The site considered here, on a carbonic anhydrase from the leotiomyceta fungi, poses a problem of backbone chemistry as much as of side chains. Much of it is β-strand, whose amides and carbonyls need hydrogen-bond partners, while its side chains mix hydrophobic groups with charged ones. A binder must suit both at once. All structures and binding effects described here are computed, and none is measured.

The target sequence is: MPKIFIDATVVRSCAGRITPQLENLMFLDHVLQISDVMIMHHTDCSAEIWKNDDVRRDLNQRAPEHNEKIEQLKLPGFDDLLQSVREDVQIVRDSPFIRKELADRTRGFVYDIKSGVVTPVE

The starting design, a 91-residue minibinder, is: SVIRFPSARVVDDDGNSKYVNASLDDVYTEGNYLVIALIIDADDVDEVGVRLLSDDDIKATAYRENGIYYLVFDLSKDGEPLGFLSDNRLQ

Here is the predicted structure of the unmutated complex.
Amino acid sequence: MPKIFIDATVVRSCAGRITPQLENLMFLDHVLQISDVMIMHHTDCSAEIWKNDDVRRDLNQRAPEHNEKIEQLKLPGFDDLLQSVREDVQIVRDSPFIRKELADRTRGFVYDIKSGVVTPVE
Amino acid sequence: SVIRFPSARVVDDDGNSKYVNASLDDVYTEGNYLVIALIIDADDVDEVGVRLLSDDDIKATAYRENGIYYLVFDLSKDGEPLGFLSDNRLQ
Repeated sequence: MPKIFIDATVVRSCAGRITPQLENLMFLDHVLQISDVMIMHHTDCSAEIWKNDDVRRDLNQRAPEHNEKIEQLKLPGFDDLLQSVREDVQIVRDSPFIRKELADRTRGFVYDIKSGVVTPVE
Repeated sequence: SVIRFPSARVVDDDGNSKYVNASLDDVYTEGNYLVIALIIDADDVDEVGVRLLSDDDIKATAYRENGIYYLVFDLSKDGEPLGFLSDNRLQ
């Protein structure tokens, strides 16, 4: 009798951001025919702690001759949890290298770690 | 924070596999468990398995009930920040 296997690829990323994982997604979709992308950010470790400007300031102090490269770094911090999820979903949908059907099925969620509730993000 | 890329495949008795269409039907939590309900475009089968393509400290199970497939993660082990950043606010 045939069996069904669910392949579950789980990736941890700073702040749950999708940008550093786009190339992995492209590769895995080719190999595993990914059905959905599920992006989930959680409360209590908001990007307020991960201030991008503080990181850039520190880098400029250590390597001022690389200011242009430092300003172009795609750092993971954010000020708005819901917006961070929307941004990540849109990054997948805007990519010309992600299969359209997969991009259309990419969904974002917020997990509230106090209540245990998972809420879809529009 | 965690990104999940599910997919589904049918494996015959000889070990040959074919990926099939699947879609996420519902996502919810129950206690410490994250439950992902999937509709899989394949004939029902006797057995459901999970292949975890992830860190060894993540555990997942799967089962079928009434034609719907459920992928279940234990968030008490999955949701903690990893130690290379030592700050529990990074994932």

In the starting model, the binder's first and fifth strands pair with the target's N-terminal strand, and the first also pairs with the segment from target Ser35 to Met40. Every change below is made in the binder, on the best design so far, and each mutant is compared with that design.

## Mutant 1: I40L and V50H

Ile40, in the fourth strand, rests on target Ile4, while Val50, in the fifth, only grazes target Phe5 and Ile6. The mutant is less likely to bind, by the model, and is set aside. No reliable complex emerges. Losing two β-branched residues may weaken these strands, but neither change is tested alone.

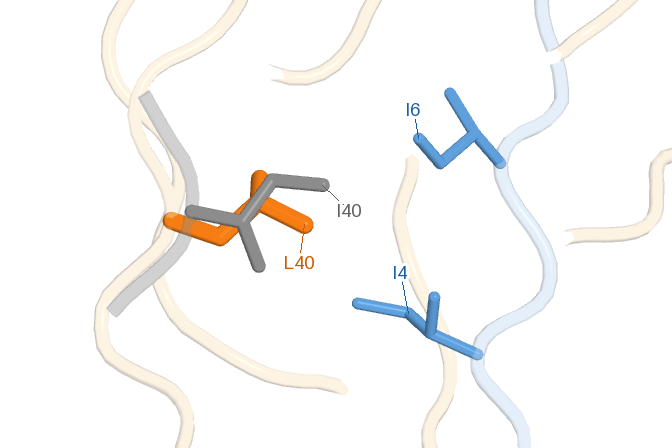
I40L beside target Ile4 and Ile6, with the old side chain gray, the new one orange and target residues blue. These views use one predicted model apiece and draw its polar contacts as dashes; a bond that most other predictions lack is treated as absent in the text.

## Mutant 2: I3L and R9D

Both positions lie in the first strand. Ile3 pairs with the backbone of target Val11 and touches Gly16, Ile18 and Gln21; Arg9 forms a salt bridge with target Asp7. Predicted affinity is essentially unchanged, and the changes are not kept. Leu3 takes over the contacts binder Arg4 had with target Val10 and Met38, suggesting that the strand slips. Asp9 sits near the like charge of target Asp7, a repulsion the rearrangement may offset.

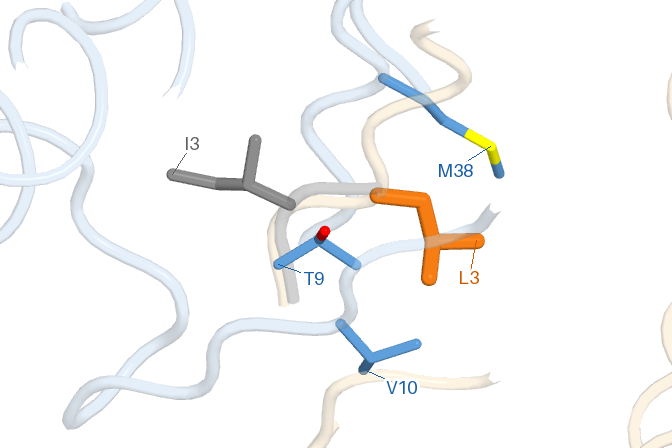
I3L with target Thr9, Val10 and Met38, the old binder laid onto the new pose.

## Mutant 3: S1R and A22I

Ser1 touches target Ala15 and hydrogen-bonds to the backbone of His42. Ala22, in the third strand, bonds through its backbone to target Arg105. This mutant underperforms in silico and is discarded. The model cannot place it with confidence; either larger side chain might crowd the interface.

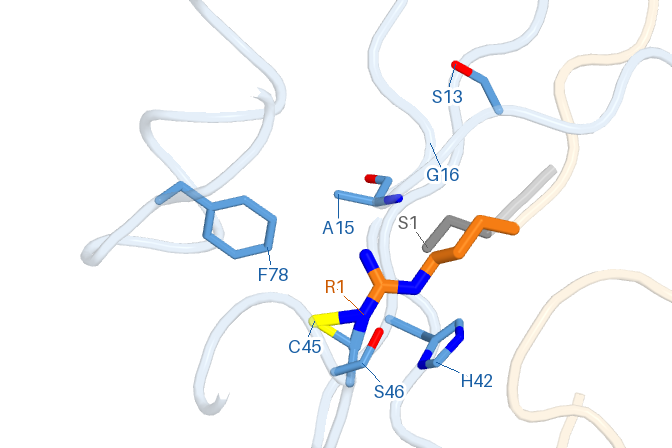
S1R near target Ser13, Ala15, Gly16 and His42.

## Mutant 4: L34I and E47N

Leu34, in the fourth strand, brushes target Met40 and Val118, and the loop residue Glu47 forms a salt bridge with target Lys3. Predicted affinity holds steady, so neither change is adopted. Ile34 packs against target Met38, Met40 and Val118, while Asn47 loses the bridge but keeps the backbone bond to target Ile4. The bridge is either dispensable or balanced by the added packing.

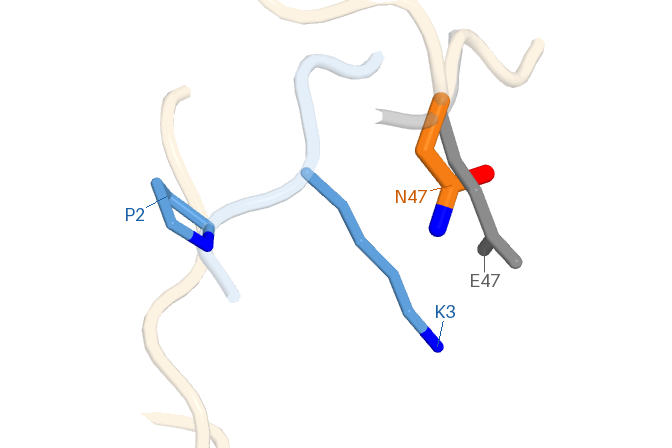
E47N beside target Pro2 and Lys3.

## Mutant 5: P6M

Pro6, midway along the first strand, bonds through its backbone to target Ser35 and lies against Asp36. Predicted affinity rises sharply, and this becomes the best design so far. Met6 keeps the bonds to target Ser35 and adds a backbone pairing with Asp36. Proline has no amide hydrogen to donate, so the likely gain is a repaired gap in the shared sheet, more than anything particular to methionine.

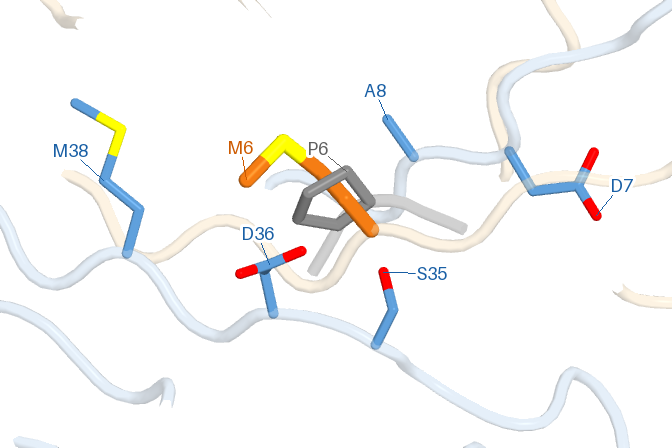
P6M among target Asp7, Ala8, Ser35, Asp36 and Met38.

## Mutant 6: A22S and L38K

Ala22 now makes only light contact with target Ser35, Asp36 and Arg105, and Leu38, in the fourth strand, packs against target Ile6. The mutant is more likely to bind, by the model, and both changes are carried forward. Ser22 hydrogen-bonds to target Ser35 and Asp36. Lys38 still reaches target Ile6 and adds a salt bridge to Asp36. Both plausibly help by giving that carboxylate polar partners, though their shares cannot be separated.

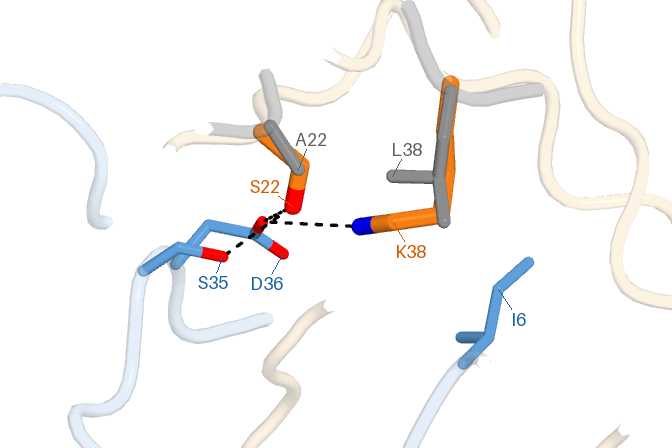
A22S and L38K around target Ile6, Ser35 and Asp36.

## Mutant 7: R4F

Arg4, in the first strand, lies across target Val10 and Met38 and pairs with the Met38 backbone. Predicted affinity barely moves, and Arg4 stays. Phe4 reproduces the same contacts, so arginine's aliphatic stem seems to cover this hydrophobic patch about as well as a ring does.

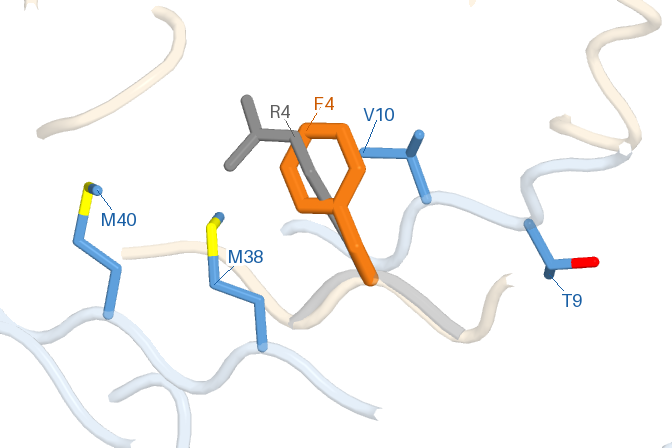
R4F with target Thr9, Val10, Met38 and Met40.

## Mutant 8: D13Y and D55G

Both aspartates sit in loops: Asp13 touches target Met1 and bonds to its backbone, and Asp55 forms a salt bridge with target Arg12. Predicted affinity falls steeply, and the mutant is dropped. Tyr13 scarcely reaches Met1, and Gly55 has no lasting target contact. Mutant 7 loses the same bridge without evident cost, so the missing hold on Met1 or a looser glycine loop may matter more.

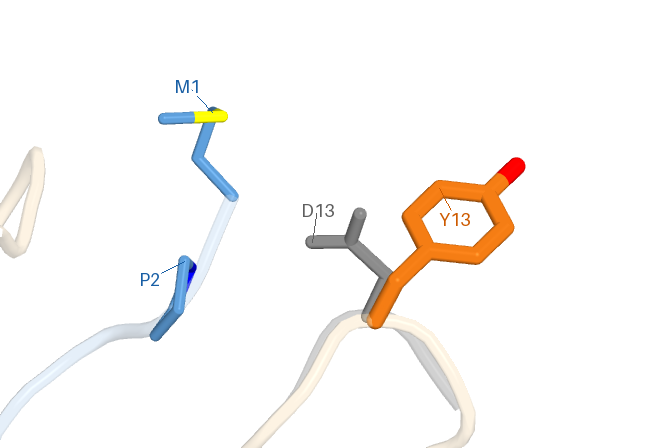
D13Y beside target Met1 and Pro2.

## Mutant 9: L52A, L75F, D78L and L82P

Leu52, in the fifth strand, grazes target Ala8. In the loop region, Leu75 touches target Tyr111, the Asp78 backbone bonds to target Arg12, and Leu82 rests on target Cys14. The mutant underperforms badly in silico and is rejected. With no dependable model of the complex, the cause remains open, though a smaller side chain at 52 or a proline at 82 could disturb the fold.

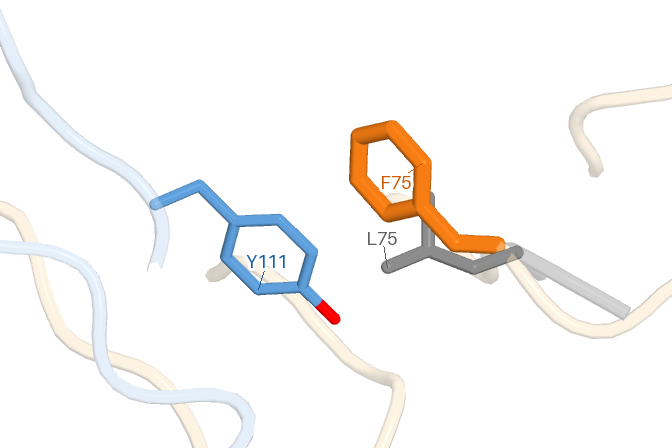
L75F next to target Tyr111.

## Mutant 10: P81A

The loop residue Pro81 lies against target His42. The mutant is about as likely to bind, by the model, and is not retained. Ala81 leaves His42 and only skims target Tyr111 and Ile113, which suggests that this loop contact contributes little.

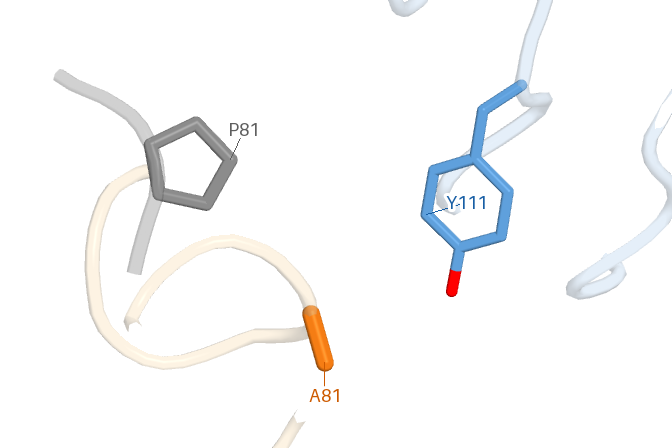
P81A near target Tyr111, the old binder laid onto the new pose.

## Mutant 11: S7R and V27M

Ser7, in the first strand, hydrogen-bonds to target Asp7 and the Leu32 backbone, and touches Ile34. Val27, in the third, packs against target Met38, Phe109 and Val118. Predicted affinity decreases greatly, and both original residues stay. No credible pose is found. Each replaces a small, well-surrounded side chain with a longer one, so crowding is a reasonable guess.

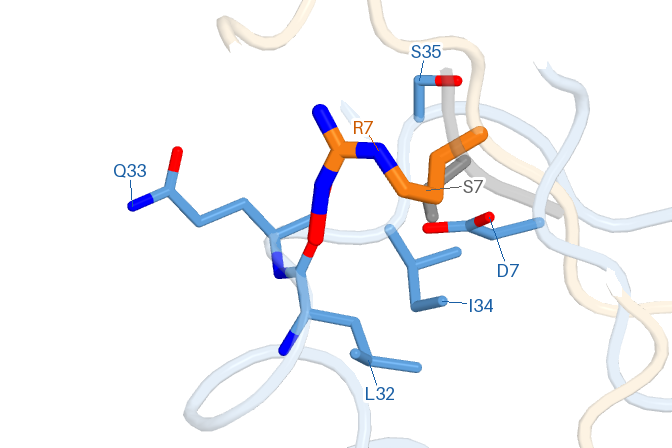
S7R with target Asp7 and the stretch from Leu32 to Ser35.

## Mutant 12: S1V, I3E, Y19S and F84L

Ser1 hydrogen-bonds to the backbone of target Cys14 and His42, and Ile3 packs against target Gly16 and Ile18. Tyr19, in the second strand, covers target Leu32 and Gln33, while Phe84, in a loop, brushes target Ile113. The mutant is far less likely to bind, by the model, and goes no further. Val1 lacks serine's hydroxyl bonds, Ser19 gives up target Leu32, and Leu84 remains peripheral. Glu3 finds hydrogen bonds but puts a charge against target Ile18 and Ile39, close to Asp88. That burial looks costly, though it is not isolated.

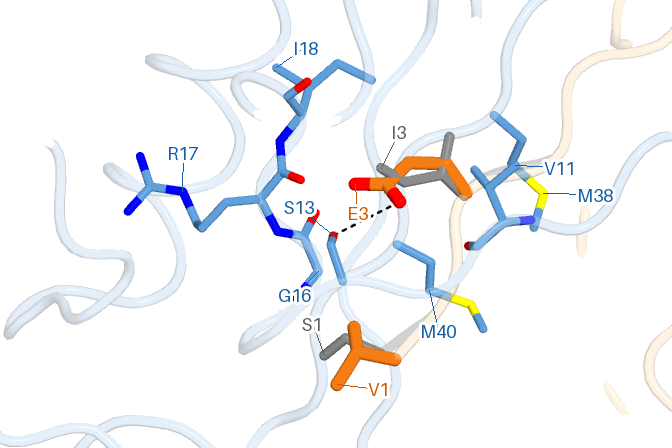
I3E and S1V among target Val11, Ser13, Gly16 and Ile18.

## Mutant 13: S22N

Ser22 hydrogen-bonds to both target Ser35 and Asp36. With this single change predicted affinity falls a long way, so serine is kept. Asn22 still bonds to target Ser35 and Arg105 but loses Asp36. The site probably needs the short reach of a hydroxyl and fits the larger amide poorly.

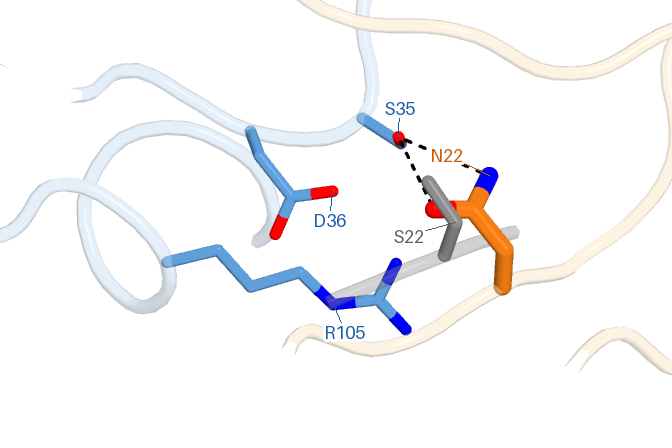
S22N with target Ser35, Asp36 and Arg105.

## Mutant 14: R4F, I58E, E65K and D78N

Arg4 covers target Val10 and Met38. In the loops, Ile58 touches target Val10 and Arg12, and the Asp78 backbone bonds to that arginine; Glu65, in the sixth strand, has no stable target contact. The mutant outperforms the best design so far in silico, and all four changes are kept. Phe4 preserves the earlier contacts, Glu58 forms a salt bridge with target Arg12 as binder Asp55 loses its own, and neither Lys65 nor Asn78 engages the target. Because R4F alone is neutral, the gain presumably involves the other changes, perhaps through a better-placed acid.

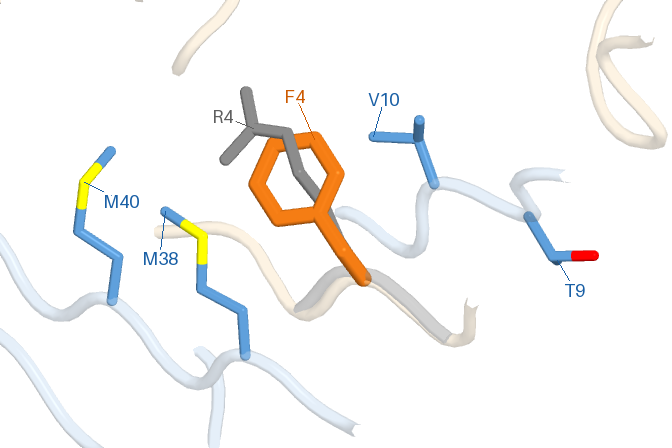
R4F against target Thr9, Val10, Met38 and Met40.

## Mutant 15: Y28H, D43R, L53V and A62V

Tyr28, Asp43 and Ala62 lightly touch target Val118, Ile4 and Ile6, respectively. Leu53, just past the fifth strand, pairs with the backbone of target Ala8 and packs against Leu32. Predicted affinity decreases, and the changes are abandoned. Val53 keeps the pairing but touches target Thr9 instead of Leu32, while His28, Arg43 and Val62 add no firm contacts. The shorter reach at 53 is one possible cause.

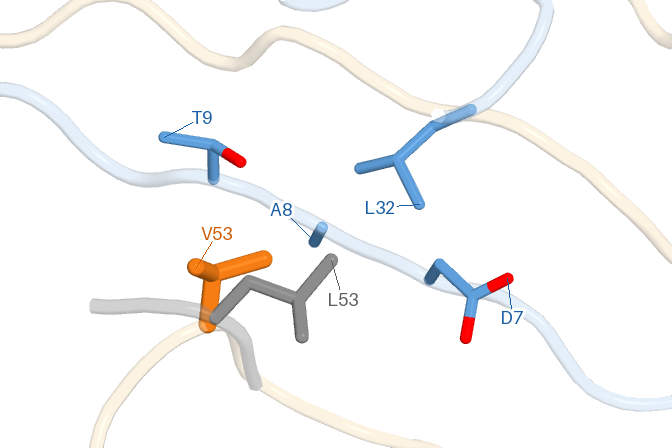
L53V among target Asp7, Ala8, Thr9 and Leu32.

## Mutant 16: M6L, S23Y, R51L and F84Y

Met6 packs against target Ala8 and Asp36, and Ser23, in the third strand, grazes target Asp36 and Arg105. Arg51, in the fifth, forms a salt bridge with target Asp7, and Phe84 now rests on target Val10 and Arg12. The mutant underperforms in silico and is not carried forward. Leu6 preserves the backbone pairing and Tyr23 packs against target Arg105. However, Leu51 loses the bridge, Tyr84 loses its packing, and binder Ser22 no longer bonds to target Asp36. Any of these losses could be responsible.

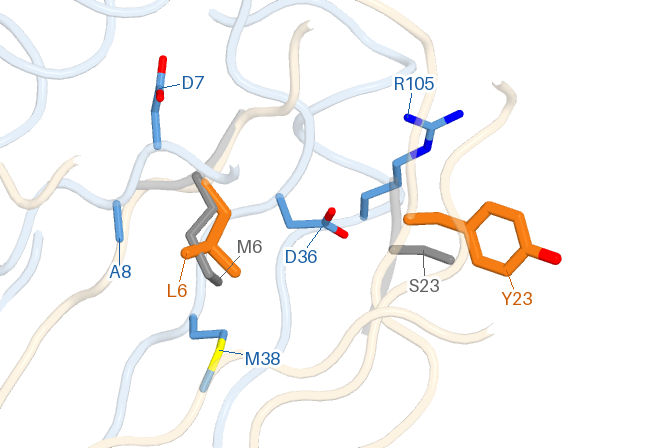
M6L and S23Y with target Asp7, Ala8, Asp36, Met38 and Arg105.

## What the target asks of a binder

The best design overall is mutant 14, which carries R4F, P6M, A22S, L38K, I58E, E65K and D78N. Its interface is modelled with confidence, and its predicted affinity is far above that of the starting design.

Its sequence is: SVIFFMSARVVDDDGNSKYVNSSLDDVYTEGNYLVIAKIIDADDVDEVGVRLLSDDDEKATAYRKNGIYYLVFDLSKNGEPLGFLSDNRLQ

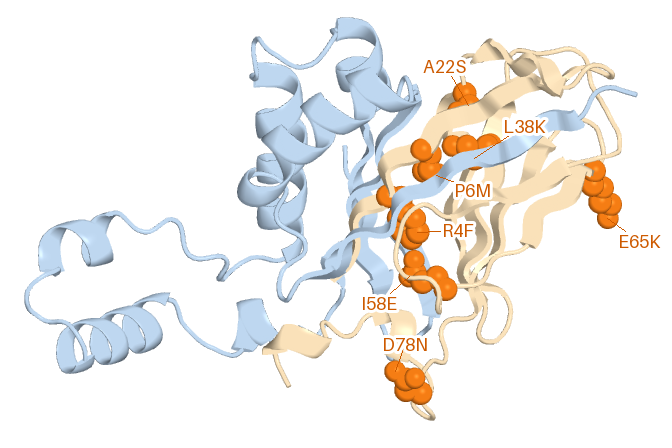
The final complex, with the target pale blue, the binder pale orange and side chains that differ from the start as orange spheres.

The predictions favor, above all, continuous backbone pairing along the binder's first strand, with a free amide at position 6 facing target Asp36. They also favor polar partners for that aspartate: a small hydroxyl at binder position 22, accompanied by lysine at 38. Hydrophobic binder residues Ile3, Phe5 and Val27 cover the target's nonpolar patches, and position 4 accepts either arginine or phenylalanine. The best model pairs binder Arg9 and Arg51 with target Asp7, and binder Glu58 with target Arg12, although no salt bridge is shown to be essential alone.

The clearest things to avoid are proline at binder position 6 and asparagine at 22. On weaker evidence, from combined changes, the predictions also disfavor an acid at 3, longer side chains at 7 and 27, and the loss of Asp13 or Arg51.